Substitutions in an antibody Fv against an Actinomycetes glutaredoxin

The starting design is an antibody Fv modelled against the helices and loops of a glutaredoxin from Actinomycetes.

Target sequence: MGEIVLYGADWCGDCRRAKAWLREHEVPFTEVDVEHDDAARDRAVEIAGGRRNIPVIVLPDGQVLVEPTNVQLAAAVNG

Starting Fv: VH: EVQLQQSGPELVKPGASVKISCKASGYTFTKYSMNWVKQSPEKSLEWIGEMITKSGFTTYNQNFKAKATLTVDQSSSTAYMQLKSLTSEDSAVYYCARTPRLFSPSGNYAMDVWGTGTTVTVSS VL: DIQMTQSPASLSASVGATVTITCRTSENIRDRLAWYQQRQGKSPQLLVYAASNLADGVPSRFSGSGSGTQYSLKINSLQSEDVARYYCQHSYNVPRTFGGGTQLEIK

Computed backbone of the complex, before any changes:
Amino acid sequence: MGEIVLYGADWCGDCRRAKAWLREHEVPFTEVDVEHDDAARDRAVEIAGGRRNIPVIVLPDGQVLVEPTNVQLAAAVNG
Amino acid sequence: EVQLQQSGPELVKPGASVKISCKASGYTFTKYSMNWVKQSPEKSLEWIGEMITKSGFTTYNQNFKAKATLTVDQSSSTAYMQLKSLTSEDSAVYYCARTPRLFSPSGNYAMDVWGTGTTVTVSS
Amino acid sequence: DIQMTQSPASLSASVGATVTITCRTSENIRDRLAWYQQRQGKSPQLLVYAASNLADGVPSRFSGSGSGTQYSLKINSLQSEDVARYYCQHSYNVPRTFGGGTQLEIK
């Protein structure tokens, strides 16, 4: 099992909020920039089942969260 | 000029299949995804599905998953939709429509250019 | 699926009037809403994206507004060429869905 992967962009407020929560709770993650990587952009959409929303967050167990609230993110990380 | 030129009208018998083409011009085909939309005689619009033209990844409306197959030919900048096992309920105008692939701060995922439309009539 | 309820289903107004078409959604779509115009016998054309942004070439008498579950298209100074059917559509999740449409006529 690897660490959490977050697909996002610097301009994305929901991405910044999710990253802030992960850092505050000392949850390690890797960020993938979908703005400057064409393949990562398409991959984020594929992982999200066709949704055009970011962040797309992949947990080590393979669970996918799309544009989660902090409550949803906490539930996934702690459960 | 950005254009999506669709194939001409189809008059077909029940149980047949039809393949509709949508030829793109005036832009880089792989920078946009392609959507397909059905407009029934009652003028309701239904989204059929979307394909990321570069990767071939396709998302279907569950209601059309058994009916429609989306494909692309990147070399000719052409999207296709095949409809199978046609019934009178499939009689409609079908549109292709492109959507930007980029994530956008404004949230622009709208269908900004629509094709010319293809009328499919399933005769009794 | 997210249900999109347009109202009114049809409306008639005089040239020069201001009209408003509404679109209610069954859940918060976070402004991922577009408005399309379809003139008789033509393909739909994008008017507004992301709830409030005018598409290129669209006259400024059109405007979009709203948030959450309630959105509106407003047409100021109605013109005869505005006779058309108008649709809202969300792109928030899968499947994308359309409103039932609003037929606008000149009386």

H: and L: mark the antibody's heavy and light chains, and unprefixed residues belong to the target. Numbering runs sequentially along each chain. Every structure here, and every gain, loss or lack of change, is computed rather than measured.

In CDR-H3, H:Phe103 lies among Trp11, Val34, Arg41, Val45, Arg52 and Ile54. Arg52 forms a salt bridge with H:Glu50 and hydrogen bonds with H:Ser33 and the H:Pro100 backbone. CDR-H2 covers Asp42, Val45 and Glu46, CDR-L1 pairs with Asp14 and Glu67, and CDR-L3 meets Gly50 and Arg51.

1. L:V94P replaces a CDR-L3 valine that rests against Gly50. The variant ranks worse than the starting design, which remains the running best. Proline reaches both Gly50 and Arg51, and L:Tyr92 gains contacts, but H:Lys54 loses its salt bridge to Asp38. Proline's constrained backbone may shift how the Fv sits.

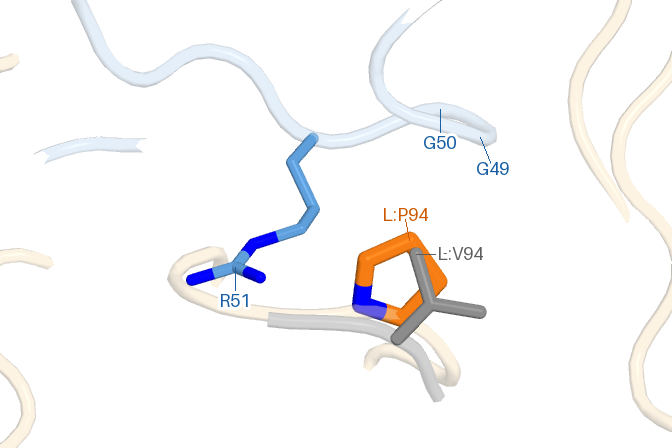
L:V94P beside Gly49, Gly50 and Arg51, with the old side chain gray, the new one orange and target residues blue. Only one of the repeated predictions is pictured each time, with dashes for its possible hydrogen bonds; only those that persist from model to model count as bonds in the text.

2. H:K54S shortens the CDR-H2 lysine that pairs with Asp38. The ranking is about the same, and the substitution is not kept. Serine hydrogen-bonds to Asp42, while Asp38 loses its salt bridges to both H:Lys54 and H:Arg101. Either those pairs contribute little or the new bond compensates.

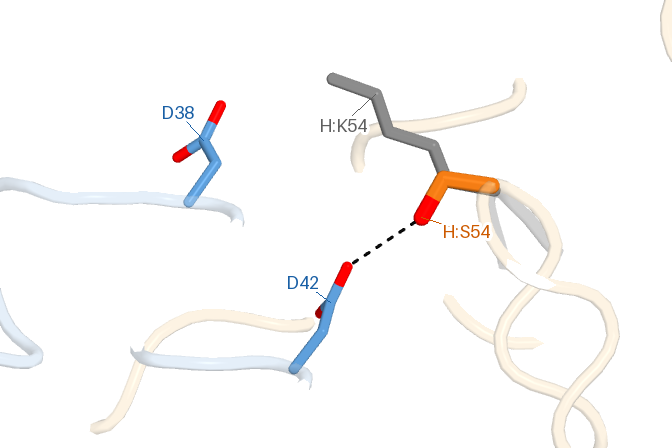
H:K54S with Asp38 and Asp42.

3. H:E50T + H:P100E + H:F103M changes the glutamate and proline that hold Arg52, along with the phenylalanine lying between Trp11 and Val45. It ranks far worse than the running best. No reliable pose emerges, so the new contacts are unknown. Disruption around Arg52 is plausible, but no single substitution can be blamed.

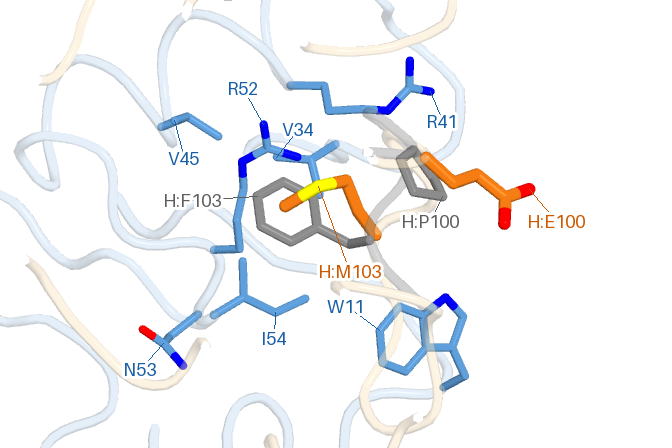
H:F103M and H:P100E laid onto the earlier design's pose, near Trp11, Val34, Val45 and Arg52.

4. H:L102E + L:N93G replaces a CDR-H3 leucine touching Arg41 and a CDR-L3 asparagine touching Arg51. The modelled interaction gets stronger, making this the running best. Glutamate still lies against Arg41, glycine only grazes Arg51, and L:Tyr92 now contacts Asn53 and hydrogen-bonds to Glu67. Negative charge near Arg41 may help even without a salt bridge, or glycine may let CDR-L3 settle; the trial does not separate them.

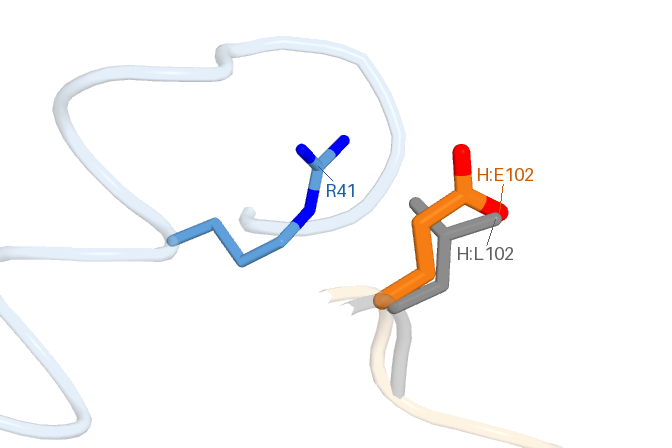
H:L102E next to Arg41.

5. H:F103Y + L:R32E + L:Y92N alters the central phenylalanine, a CDR-L1 arginine paired with Glu67, and the tyrosine meeting Asn53 and Glu67. The result ranks far worse. H:Tyr103 keeps most of the ring's neighbours but loses Ala44. Both new light-chain residues hydrogen-bond to Asn53, and L:Glu32 sits close to Glu67. Repulsion between these acids and a hydroxyl in a largely nonpolar pocket are both possible costs.

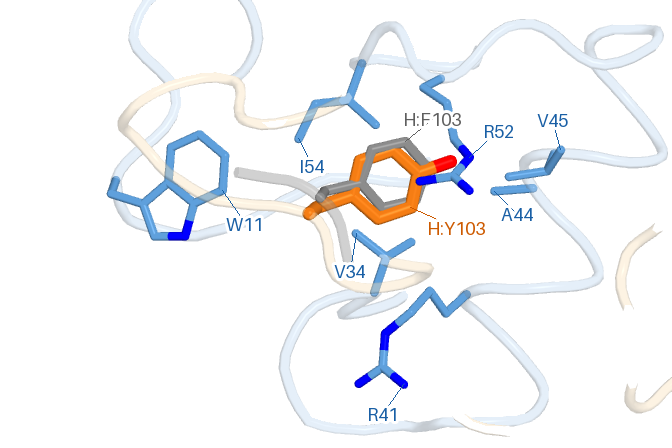
H:F103Y among Trp11, Val34, Ala44, Val45 and Ile54.

6. H:K54Y + H:F57Y + H:P105G changes the residues contacting Asp38, Glu46 and Trp11, respectively. The modelled interaction gets weaker. H:Tyr57 stays against Glu46, but H:Tyr54 only brushes Asp42 and H:Gly105 scarcely reaches Trp11. Since trial 2 tolerates losing the lysine, the cost may lie in the added tyrosines or in a looser CDR-H3 without its proline.

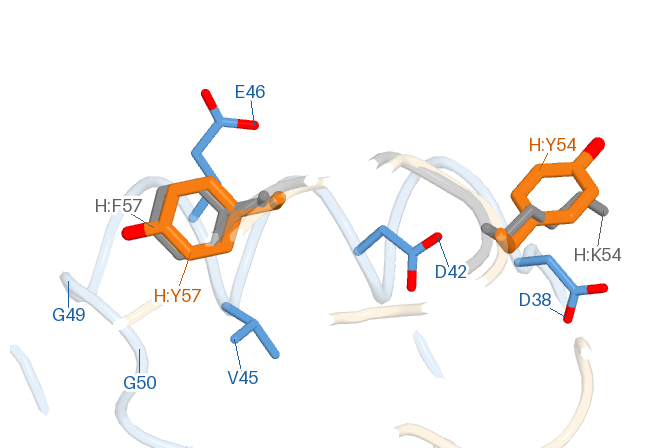
H:F57Y and H:K54Y with Asp38, Asp42, Val45 and Glu46.

7. H:F57R puts arginine in place of the CDR-H2 ring lying against Glu46. This ranks far worse than the running best. Arginine keeps that contact and adds a salt bridge to Glu46, while L:Arg30 loses its packing against Glu67. The contacts do not explain so large a drop, though a flexible, charged chain may cover this surface less well than a ring.

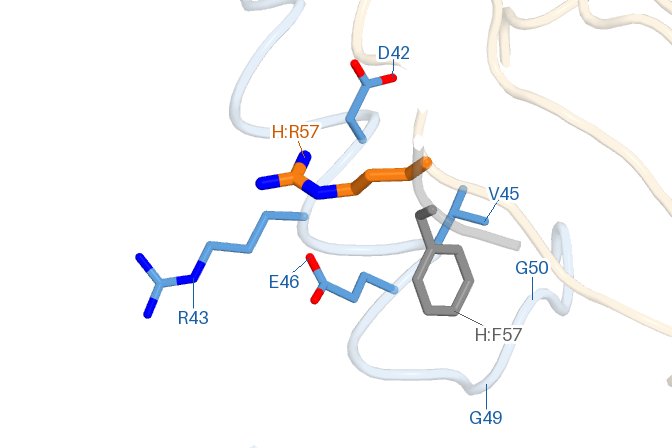
H:F57R near Asp42, Arg43, Val45 and Glu46.

8. H:S33E + H:E102I + H:Y109L replaces the CDR-H1 serine bonded to Arg52, the glutamate beside Arg41, and the CDR-H3 tyrosine bonded to the Arg52 backbone. The combination ranks worse. H:Glu33 forms a salt bridge with Arg52, and the other new side chains keep their packing partners. However, Arg52 loses its hydrogen bonds with H:Tyr109 and H:Pro100, and H:Ile52 leaves Asp42 and Val45. The extra charge pair may not repay that disturbance.

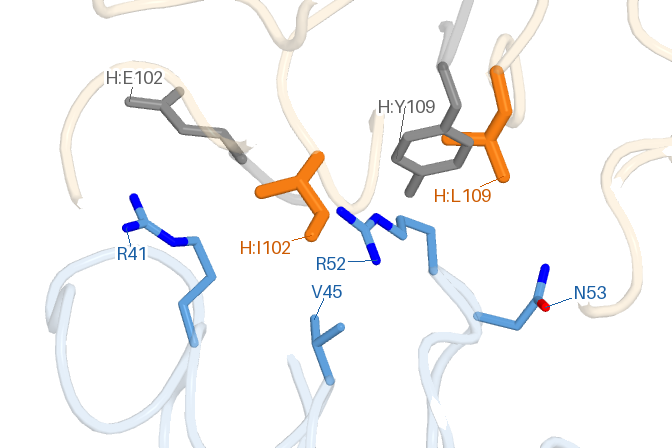
H:E102I and H:Y109L with Arg41, Val45, Arg52 and Asn53.

9. H:R101S removes a CDR-H3 arginine that pairs with Asp38 and Asp42 and sits near Arg41. The variant ranks better and becomes the running best. H:Ser101 makes backbone hydrogen bonds to Arg41 and Arg52, although H:Glu102 no longer lies against Arg41. Relief of repulsion from Arg41, together with a closer backbone fit, probably outweighs the lost salt bridges.

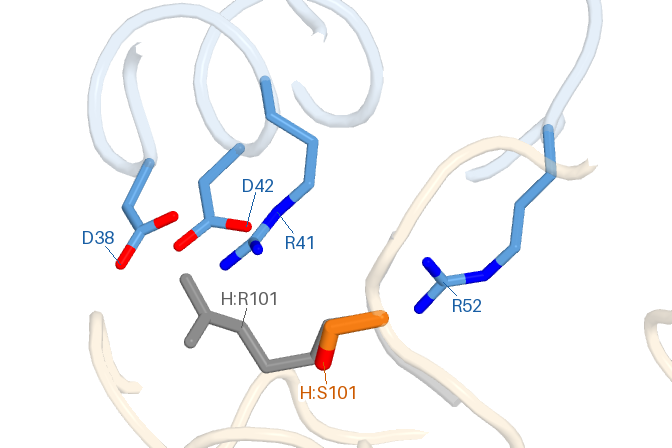
H:R101S with Asp38, Arg41, Asp42 and Arg52.

10. H:K54Y + H:P105I + L:Y92S changes the lysine paired with Asp38, the proline on Trp11, and the tyrosine meeting Asn53 and Glu67. The modelled interaction gets much weaker. Isoleucine maintains contact with Trp11, but H:Tyr54 hardly meets Asp42, and L:Ser92 only skims Arg51 and Asn53. Serine seems too short to do the tyrosine's job, though its share of the loss is unresolved.

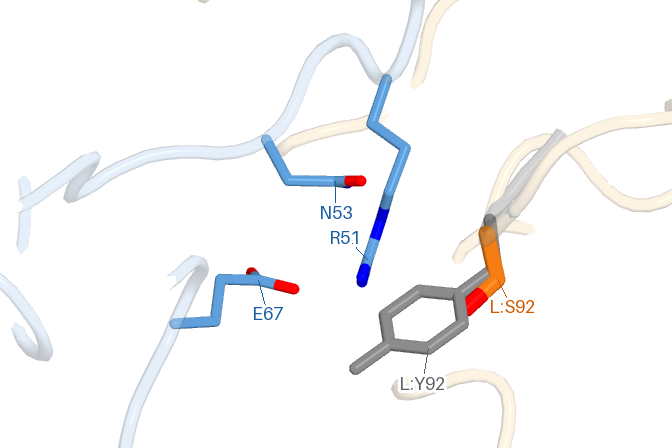
L:Y92S beside Arg51, Asn53 and Glu67.

11. H:F57G + H:P100S + H:S104R replaces the ring on Glu46 and two CDR-H3 residues that, in the running best, lightly touch Arg52 and Trp11. It ranks far worse. The Fv has no dependable placement, leaving no contacts to interpret. Losing both the ring's surface and the proline's rigidity could contribute, as could the added positive charge.

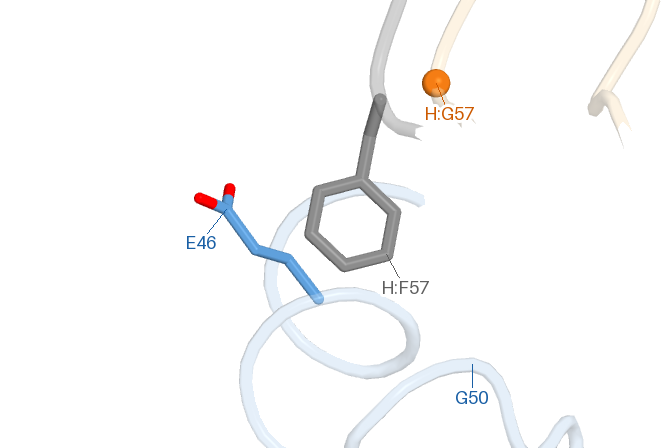
H:F57G with Glu46 and Gly50.

12. L:V94Q exchanges the valine, now against Gly50 and Arg51, for a longer polar residue. A much weaker modelled interaction follows. Glutamine touches Gly50 and hydrogen-bonds to its backbone, but gives up Arg51. H:Thr59 also loses Gly50, while H:Phe57 gains Gly49. Taken with trial 1, this suggests that valine's compact, branched shape suits this target loop.

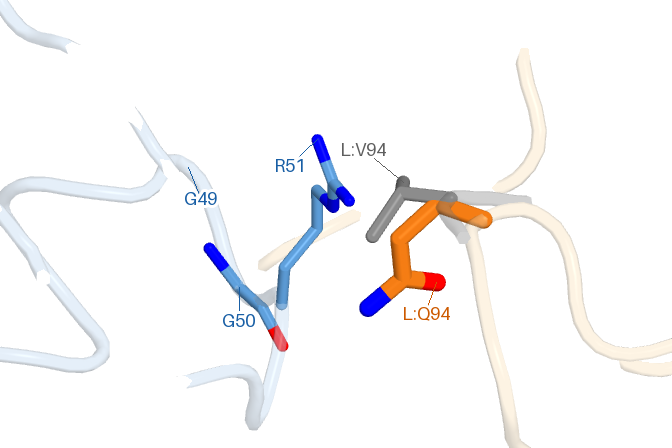
L:V94Q alongside Gly49, Gly50 and Arg51.

13. L:R30F replaces the CDR-L1 arginine that bridges Asp14 and Glu67. The design ranks worse. Phenylalanine finds no lasting contact, and the hydrogen bond from L:Tyr92 to Glu67 disappears too. This acidic patch appears to need a positive, hydrogen-bonding partner, which a nonpolar ring cannot supply.

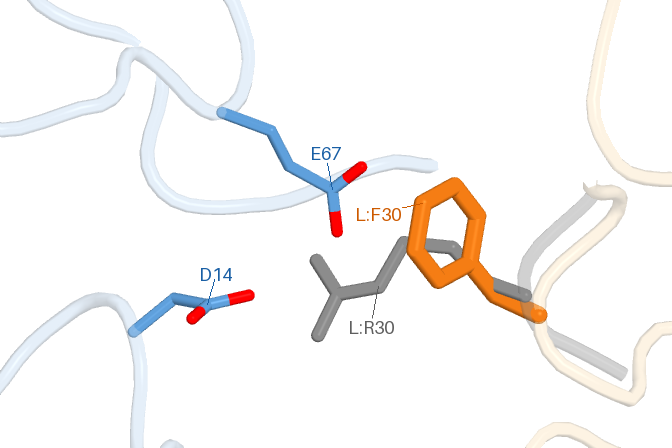
L:R30F with Asp14 and Glu67.

14. H:E50W + H:K54R changes the CDR-H2 partners of Arg52 and Asp38. The modelled interaction becomes far weaker. Tryptophan lies against Val45, Gly50 and Arg52, while H:Arg54 pairs with Asp42 but approaches the like-charged Arg41. Arg52 loses both its salt bridge and its hydrogen bond with H:Ser101. Depriving Arg52 of its countercharge is a likely cost, although neither substitution is tested alone.

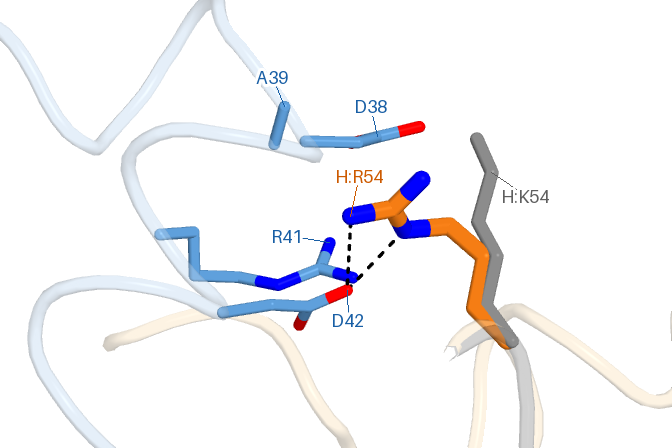
H:K54R near Asp38, Ala39, Arg41 and Asp42.

15. H:K31S + H:K54S + H:S101M replaces a CDR-H1 lysine with no stable contact, the lysine paired with Asp38, and the serine with backbone bonds to Arg41 and Arg52. This ranks better and takes over as the running best. Methionine lies across Arg41, Asp42 and Val45, H:Ser54 hydrogen-bonds to Asp42, and H:Ser31 just reaches Arg41. H:Ile52 gains Glu46, while L:Arg32 loses its salt bridge to Glu67. Uncharged packing along the helix and less positive charge near Arg41 may both help, but their contributions are not isolated.

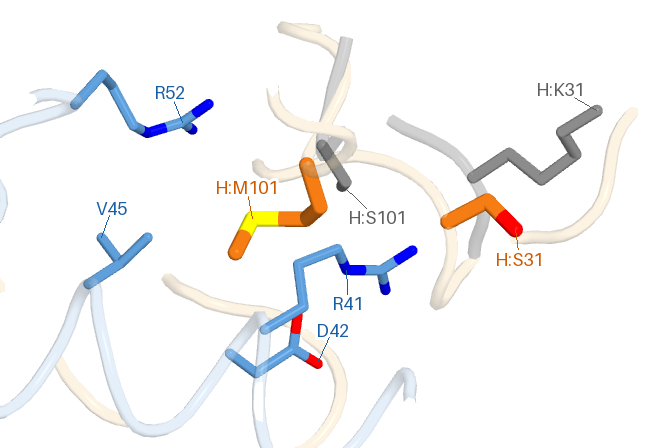
H:S101M and H:K31S with Arg41, Asp42, Val45 and Arg52.

The overall best is the design from trial 15, which carries H:K31S + H:K54S + H:R101M + H:L102E + L:N93G relative to the start. It ranks far better than the starting design, and its interface is predicted with confidence.

Final Fv: VH: EVQLQQSGPELVKPGASVKISCKASGYTFTSYSMNWVKQSPEKSLEWIGEMITSSGFTTYNQNFKAKATLTVDQSSSTAYMQLKSLTSEDSAVYYCARTPMEFSPSGNYAMDVWGTGTTVTVSS VL: DIQMTQSPASLSASVGATVTITCRTSENIRDRLAWYQQRQGKSPQLLVYAASNLADGVPSRFSGSGSGTQYSLKINSLQSEDVARYYCQHSYGVPRTFGGGTQLEIK

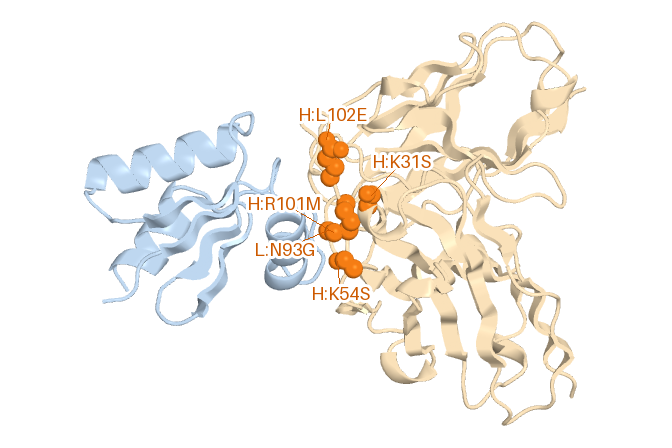
The whole final complex, with the target pale blue, the Fv pale orange and side chains that differ from the start as orange spheres.

Against this target, the predictions favor an interface built around Arg52 and the nonpolar pocket beside it. H:Phe103 fills that pocket, H:Pro105 covers Trp11, and Arg52 is held by acidic H:Glu50, small polar H:Ser33, the H:Pro100 backbone and the H:Tyr109 ring. These positions change only in combinations, so their individual importance is inferred.

Along the helix from Arg41 to Glu46, the predictions favor an uncharged residue such as H:Met101, a small polar H:Ser54 and an aromatic H:Phe57. On the light chain they favor positive L:Arg30 at Asp14 and Glu67, compact L:Val94 at Gly50 and Arg51, and probably L:Tyr92 reaching Asn53 and Glu67.

They disfavor positive charge near Arg41, an acid facing Glu67, and removal of the acidic partner of Arg52. A new salt bridge or hydrogen bond is not enough to justify replacing a well-fitted nonpolar side chain: H:F57R and L:V94Q each add one, and both greatly weaken the modelled interaction.